The target is a DOMON-like domain-containing protein from Pseudomonadota.

Target sequence: MTCWPLRPHPATPGTAVHRLDVSLADAPDGWRLSYRLVGALHALRLPAPAEHPGPTDGLWRHTCFEAFVGTAGHPRYREFNFSPSGDWAAYAFSAERQRDPAAPTGPAPRIACAHDARTLTLDVWLPADALPATGGLLGLSAVVETTDGTLSYWALAHPRAQPDFHHPAGWTARVPDNRRP

Starting minibinder: PPPRTAAELRELIKQLQKAIREKGDAATPEDEKEFQKRMNELFLELAEAMEREAEASGKGSGKSKQ

Co-folded model of the target and the binder:
């Protein structure tokens, strides 16, 4: 199991959030990503649980947890968005910000979200083939909305002056070379 | 006119984020591209303002001149 802190982009300090970290662990049928946010949750705007969670566009307009999955030296990548509502999105890209809607995006993730006054935990179960078996790069990020509607942008690294989760220089985590069936 | 301050630019970014949210699902793909362009421009200007204000405090001036 590996754990990384996410950092706020310098332009969006996100003072209601004390800590945001993400862990990746092996699971029997694939992988578990766990996002943990500690802060003044009453100052955050969290999407309510959806009655029928499913694939949904535009989740990043509100509090949303994200994973970018690429392979070193290759332009193709995938983006996953996970909402506290249980809604999700998966996108394939042929190159930076170039959507490839015909490419398969894989099976639906399973999401569980729980929170109290200070801690939000969002667990995501991904199938084994959601991450590359070898050479995988992982960009981990989040958009956090406060009650005044301001967004802060959190990621492993911020390689540009603007928040930019699609930039591969920010995908500083490595997918473990495992899954030897 | 003098360059905009970091505080002014953060407020403009907040107003744009609010406008994007209010448009919601009514936004066309062209609207979304324009929003992204404007947001990127504001963040780049904000980075410049933050650097000027750090230089004015004397803390970052020596490093920013390389």
């Amino acid at each position: 199991m590996t754990c990384w802190p996410l950092r706020p982009h310098p332009a969006t300090p996100g003072t209601a959030v004390h800590r945001l970290d993400v862990s990746l662990a092996d699971a029997p049928d694939g992988w578990r990503l766990s996002y943990r946010l500690v802060g003044a949750l009453h100052a955050l705007r969290l999407p309510a649980p959806a009655e029928h969670p499913g694939p949904t566009d535009g989740l990043w307009r509100h509090t949303c947890f994200e994973a970018f999955v690429g392979t070193a030296g290759h332009p193709r990548y995938r983006e996953f968005n996970f909402s506290p509502s249980g809604d999700w999105a998966a996108y394939a890209f042929s190159a930076e910000r170039q959507r490839d809607p015909a490419a398969p995006t894989g099976p639906a993730p399973r999401i569980a979200c729980a929170h109290d006054a200070r801690t939000l935990t969002l667990d995501v179960w991904l199938p084994a083939d959601a991450l590359p078996a070898t050479g995988g790069l992982l960009g981990l990020s989040a958009v956090v909305e406060t009650t005044d509607g301001t967004l802060s942008y959190w990621a492993l690294a911020h390689p540009r002056a603007q928040p930019d989760f699609h930039h591969p220089a920010g995908w500083t985590a490595r997918v473990p070379d495992n899954r030897r069936p | 006119p003098p360059p905009r301050t970091a505080a002014e630019l953060r407020e403009l970014i907040k107003q744009l984020q609010k406008a994007i949210r209010e448009k919601g699902d009514a936004a066309t793909p062209e609207d979304e591209k324009e929003f992204q362009k404007r947001m990127n421009e504001l963040f780049l200007e904000l980075a410049e303002a933050m650097e000027r204000e750090a230089e004015a405090s004397g803390k970052g001036s020596g490093k920013s001149k390389q």

Every structure and outcome here reflects a prediction model's view of the interface, not a laboratory measurement.

## Variant 1: K14->R

K14->R leaves predicted affinity about the same. On the binder's first helix, K14 forms a salt bridge with target D148, whereas arginine rests against target T150. Keeping the positive charge while changing partners brings no clear benefit, so K14 stays.

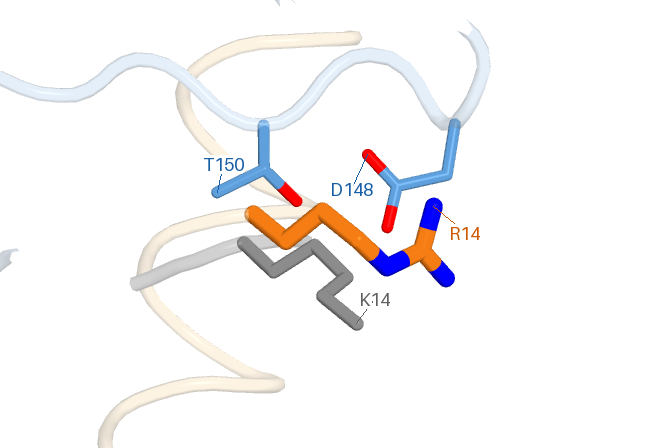
K14->R near target D148 and T150, with the old side chain in gray, the new one in orange and target residues in blue. Here and below, any dashes link polar atoms that lie close in one sampled model; the discussion ignores those that don't recur across predictions.

## Variant 2: E32->F

E32->F gives a poorer predicted binder and is dropped. The glutamate, on the binder's second helix, only grazes target R61, and the phenylalanine variant cannot be placed reliably. An acid plausibly suits the neighborhood of that arginine better than a bulky, uncharged ring.

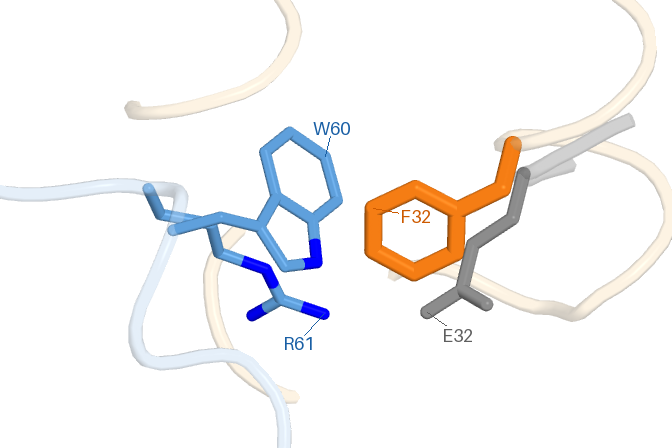
E32->F with target W60 and R61.

## Variant 3: M50->Y

Predicted affinity falls with M50->Y. Farther along the second helix, binder M50 lies against target P10. The new pose is uncertain, but a rigid ring may fit here less easily than flexible methionine. The starting design remains the running best.

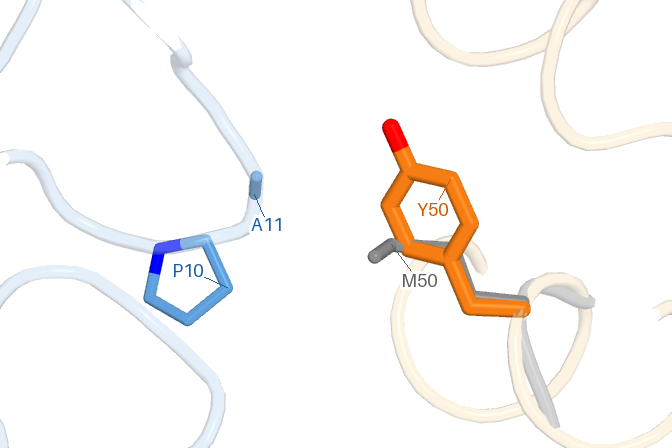
M50->Y laid onto the earlier design's pose, with target P10 and A11.

## Variant 4: N40->D

N40->D is predicted to stabilize the complex greatly, and the variant becomes the running best. The mutation gives the second helix a negative charge with little change in shape, yet both side chains merely brush target Q162, so local contacts do not explain the gain.

Elsewhere, binder I20 and R21 now pack against target R61, and binder F43 reaches target Y153, while binder M50 leaves target P10. The benefit may come from a shift in how the whole binder sits.

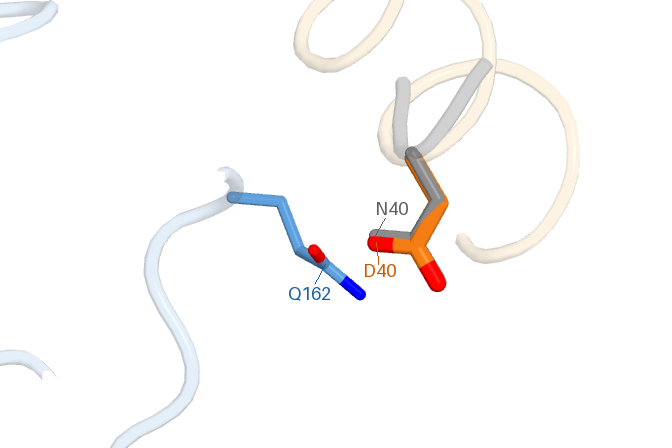
N40->D beside target Q162.

## Variant 5: R21->I

With R21->I, predicted affinity falls sharply. The first-helix arginine lies against target R61, H62 and G149, forms a salt bridge with E145 and hydrogen bonds to the G149 backbone. The isoleucine variant has no dependable pose and is discarded. Removing those polar interactions with nothing to compensate is a likely cause.

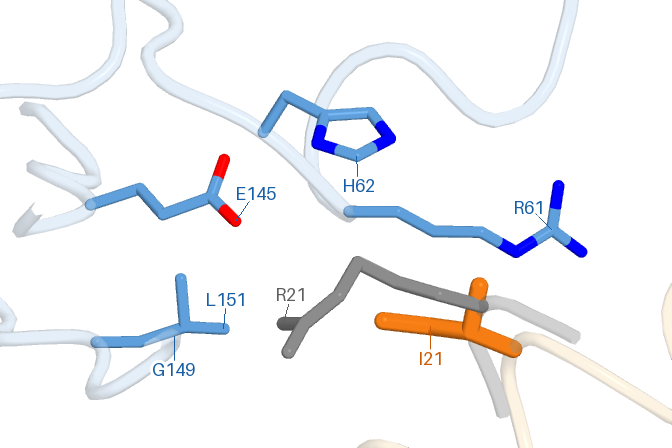
R21->I among target R61, H62, E145, G149 and L151.

## Variant 6: L44->I

L44->I makes a better predicted binder and joins D40 in the running best. Leucine on the second helix only skims target A161 and Q162, while isoleucine packs against Q162. Branching closer to the backbone may give a snugger fit. The gain comes despite the loss of a salt bridge that binder E32 makes with target R61 in the preceding design.

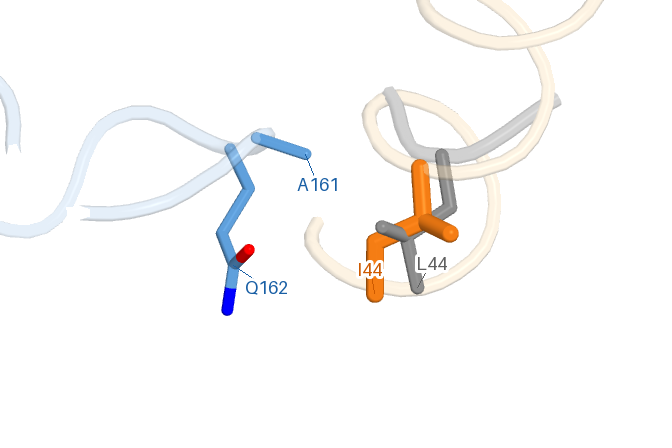
L44->I next to target A161 and Q162.

## Variant 7: K14->E/I20->M/R21->Q

K14->E/I20->M/R21->Q is far inferior by the score and is not kept. In the running best, binder K14 pairs with target D148, binder I20 rests on target W60 and R61, and binder R21 contacts target R61, H62 and G149.

The variant's placement is too uncertain to assign new contacts. Glutamate could repel D148, and the other mutations could disturb packing around R61, but their effects cannot be separated.

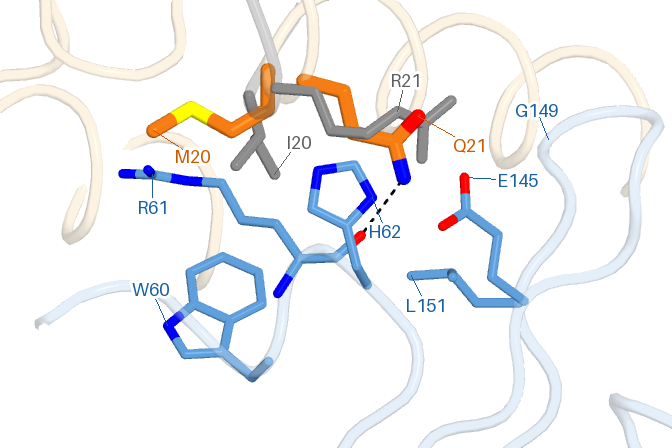
R21->Q and I20->M with target W60, R61, H62, E145, G149 and L151.

## Variant 8: F35->Y

F35->Y is about neutral by the score. Neither ring at this second-helix position makes lasting contact with the target, so the added hydroxyl appears to have nothing to offer. F35 is retained.

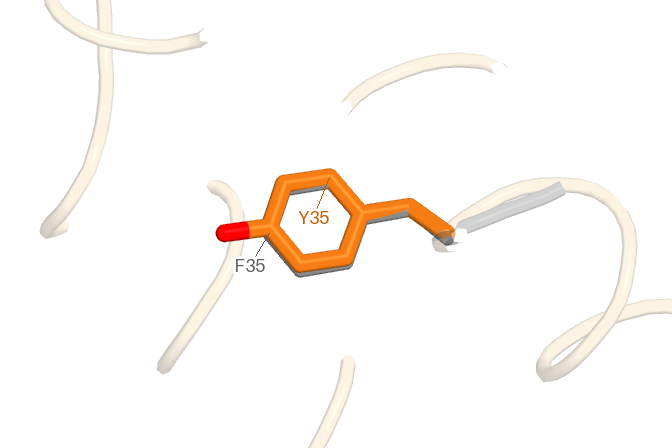
F35->Y, with no target residue near enough to draw.

## Variant 9: Q17->V/Q36->D/D40->Q

Q17->V/Q36->D/D40->Q is predicted to destabilize the complex severely. On the first helix, valine keeps the packing of Q17 against target L151 but loses its hydrogen bond to target Y153. On the second, the shorter D36 gives up contact with target R97, and Q40 only grazes target R97 and Q162, whereas D40 in the running best packs against Q162.

Binder G24 and D25 also lose their hold on target R61, although binder R21 and E32 gain interactions with it. No single mutation can be blamed, and none is carried forward.

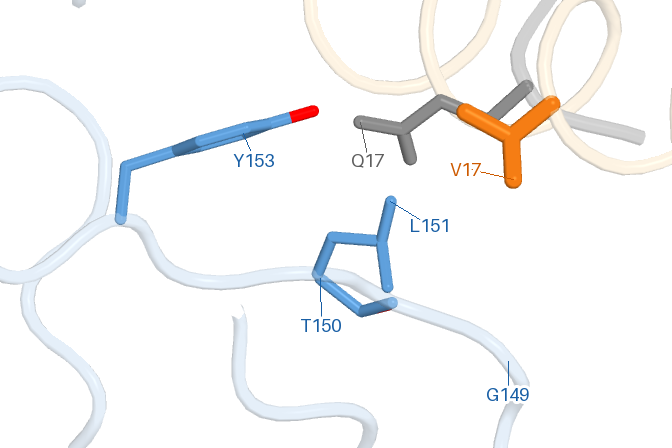
Q17->V with target G149, T150, L151 and Y153.

## Variant 10: Q17->H/R21->V/E22->K

Predicted affinity rises with Q17->H/R21->V/E22->K, and all three mutations enter the running best. Binder H17 still touches target L151, but exchanges the hydrogen bond to target Y153 for bonds to target E145 and the backbone of R61, against which it also packs. Binder V21 keeps only the contact with target H62, and position 22 makes no steady contact before or after. Binder E32 regains its salt bridge with target R61.

Histidine may take over the polar role of R21, which would explain why valine is tolerated here while isoleucine alone is costly. No variant isolates that effect.

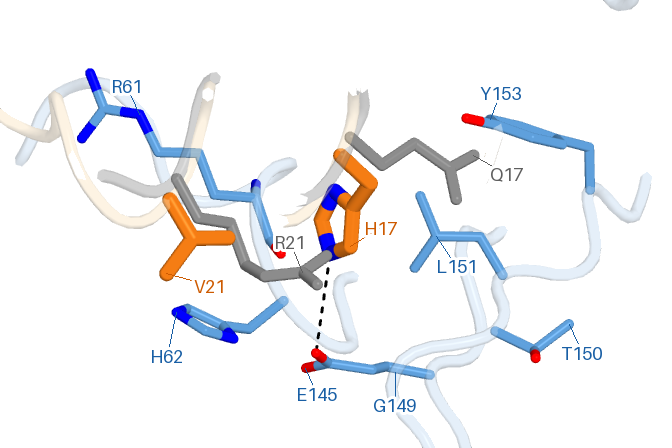
Q17->H and R21->V with target R61, H62, E145, G149, T150, L151 and Y153.

## Variant 11: S61->K

S61->K makes no appreciable difference to predicted affinity and is left out. Near the far end of the binder's second helix, neither serine nor lysine engages the target, which probably explains the indifference.

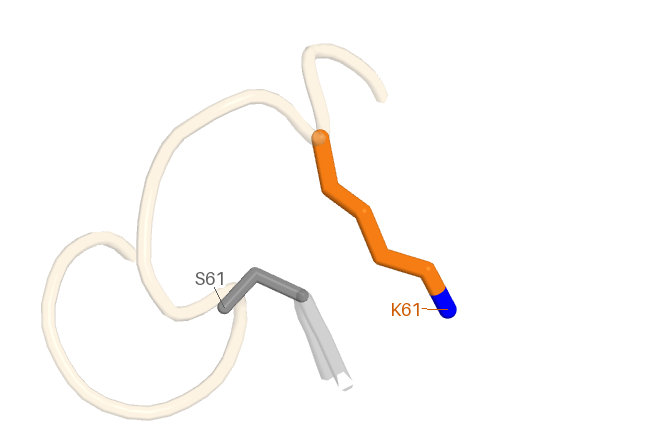
S61->K, with the old binder laid onto the new pose and no target residue close enough to show.

## Variant 12: D25->Y

D25->Y is inferior by the score. From the loop between the binder's helices, D25 forms a salt bridge with target R61. Tyrosine loses it and makes only glancing contact with target T56 and D57. That seems a poor exchange for a charge pair, and D25 stays.

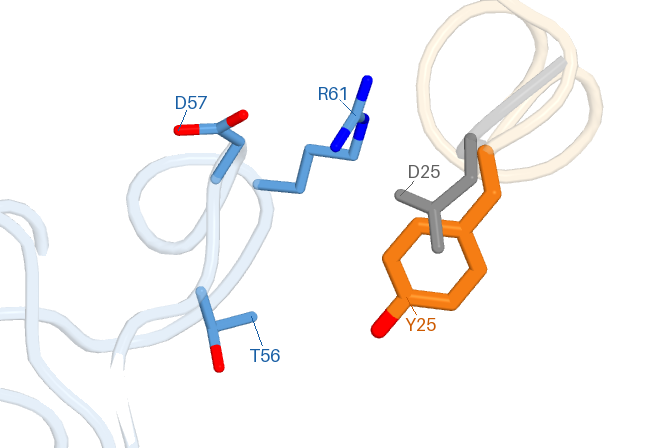
D25->Y near target T56, D57 and R61.

## Variant 13: F35->Y

Tried on the current running best, F35->Y leaves predicted affinity essentially level. This time tyrosine packs against target W60, where phenylalanine has no steady contact. Binder E32 also meets W60, and binder V21 gains contact with target R61 as binder I20 loses it. These shifts may cancel out, showing that a new contact need not be a net gain. The mutation is not adopted.

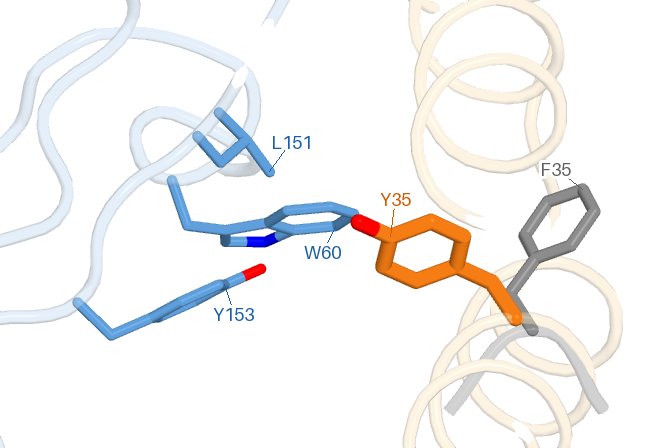
F35->Y with target W60, L151 and Y153.

## Variant 14: E11->A

E11->A yields a comparable predicted binder. Neither side chain at this first-helix position holds on to the target, so its charge appears dispensable. The running best is unchanged.

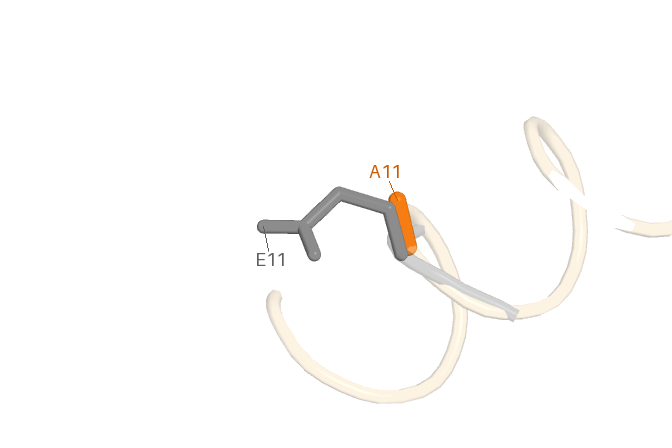
Binder mutation E11->A, with no target residue in drawing range.

## Variant 15: L46->Y

L46->Y produces a far poorer predicted binder and is rejected. The second-helix leucine sits against target A11. Tyrosine keeps that contact, packs against target P10 and hydrogen bonds to its backbone.

On the first helix, however, binder R10 trades its hydrogen bond to the target A11 backbone for simple packing. Binder H17 lets go of target R61 and bonds to the target L151 backbone, while binder K14 meets target T150. The larger ring may push the binder into a less favorable position, outweighing its local gains.

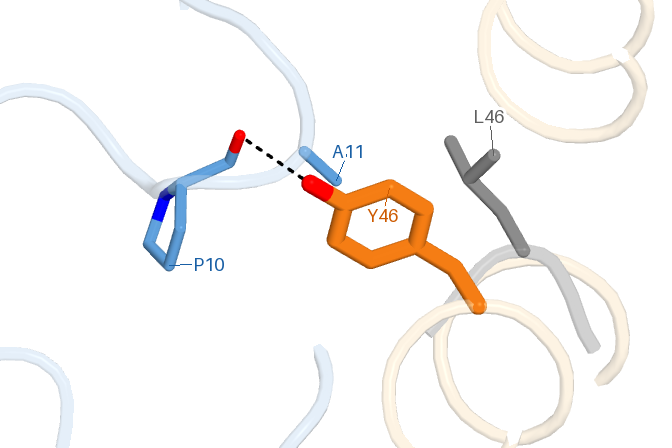
L46->Y beside target P10 and A11.

## Variant 16: E8->Q/F35->Y/S61->K

E8->Q/F35->Y/S61->K roughly ties with the running best by the score and is not kept. Binder positions 8 and 61 have no lasting target contact in either form. Binder Y35 again reaches target W60, with the same shifts at binder I20, V21 and E32 as in variant 13. This agrees with the neutral results of F35->Y and S61->K alone.

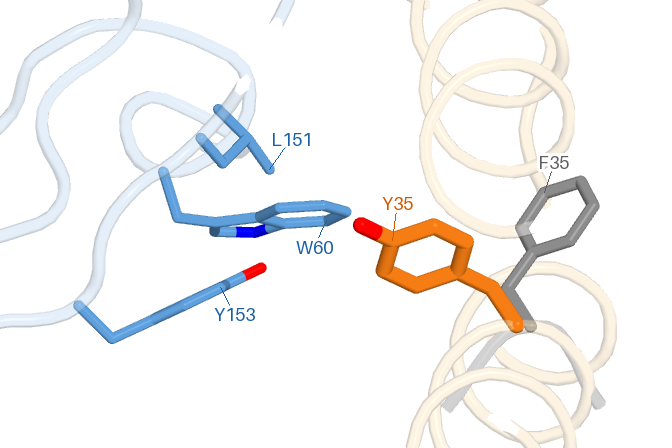
F35->Y in the combined variant, with target W60, L151 and Y153.

## The overall best design

Variant 10 is the overall best, carrying Q17->H/R21->V/E22->K/N40->D/L44->I. It is a far better predicted binder than the start, and its interface is modelled with confidence.

Final sequence: PPPRTAAELRELIKQLHKAIVKKGDAATPEDEKEFQKRMDELFIELAEAMEREAEASGKGSGKSKQ

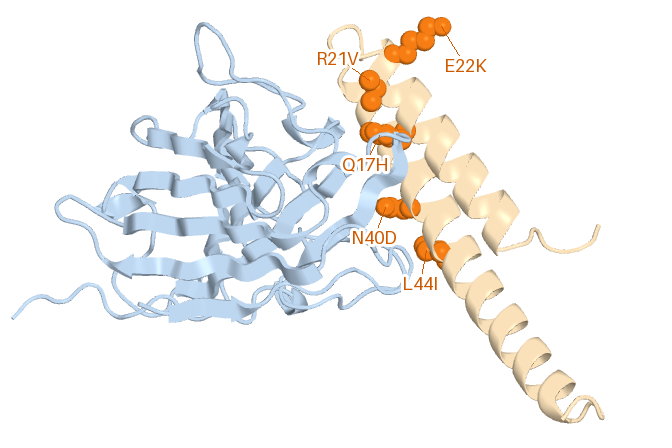
The whole final complex, with the target in pale blue, the binder in pale orange and side chains that differ from the start as orange spheres.

## What this target wants from a binder

The predictions favor a binder that surrounds target R61, with acids at binder positions 25 and 32, a backbone hydrogen bond from G24, and hydrophobic I20, which also covers target W60. They also favor a polar side chain able to reach target E145, either R21 or, in the best combination, H17 alongside a compact V21. Positively charged binder K14 complements target D148.

On the second helix, the favored design sets aromatic F43 against target A11, T12, Y153, Q162 and P163, though no variant tests a replacement. Binder Q36 meets target R97, aspartate at 40 and isoleucine at 44 are preferred beside target Q162, and nonaromatic, hydrophobic L46 and M50 cover target A11.

The predictions disfavor the aromatic replacements tried at binder positions 25, 32, 46 and 50, as well as removing R21 without compensating polar contacts. They offer little reward for the mutations tried at positions 8, 11, 35 and 61.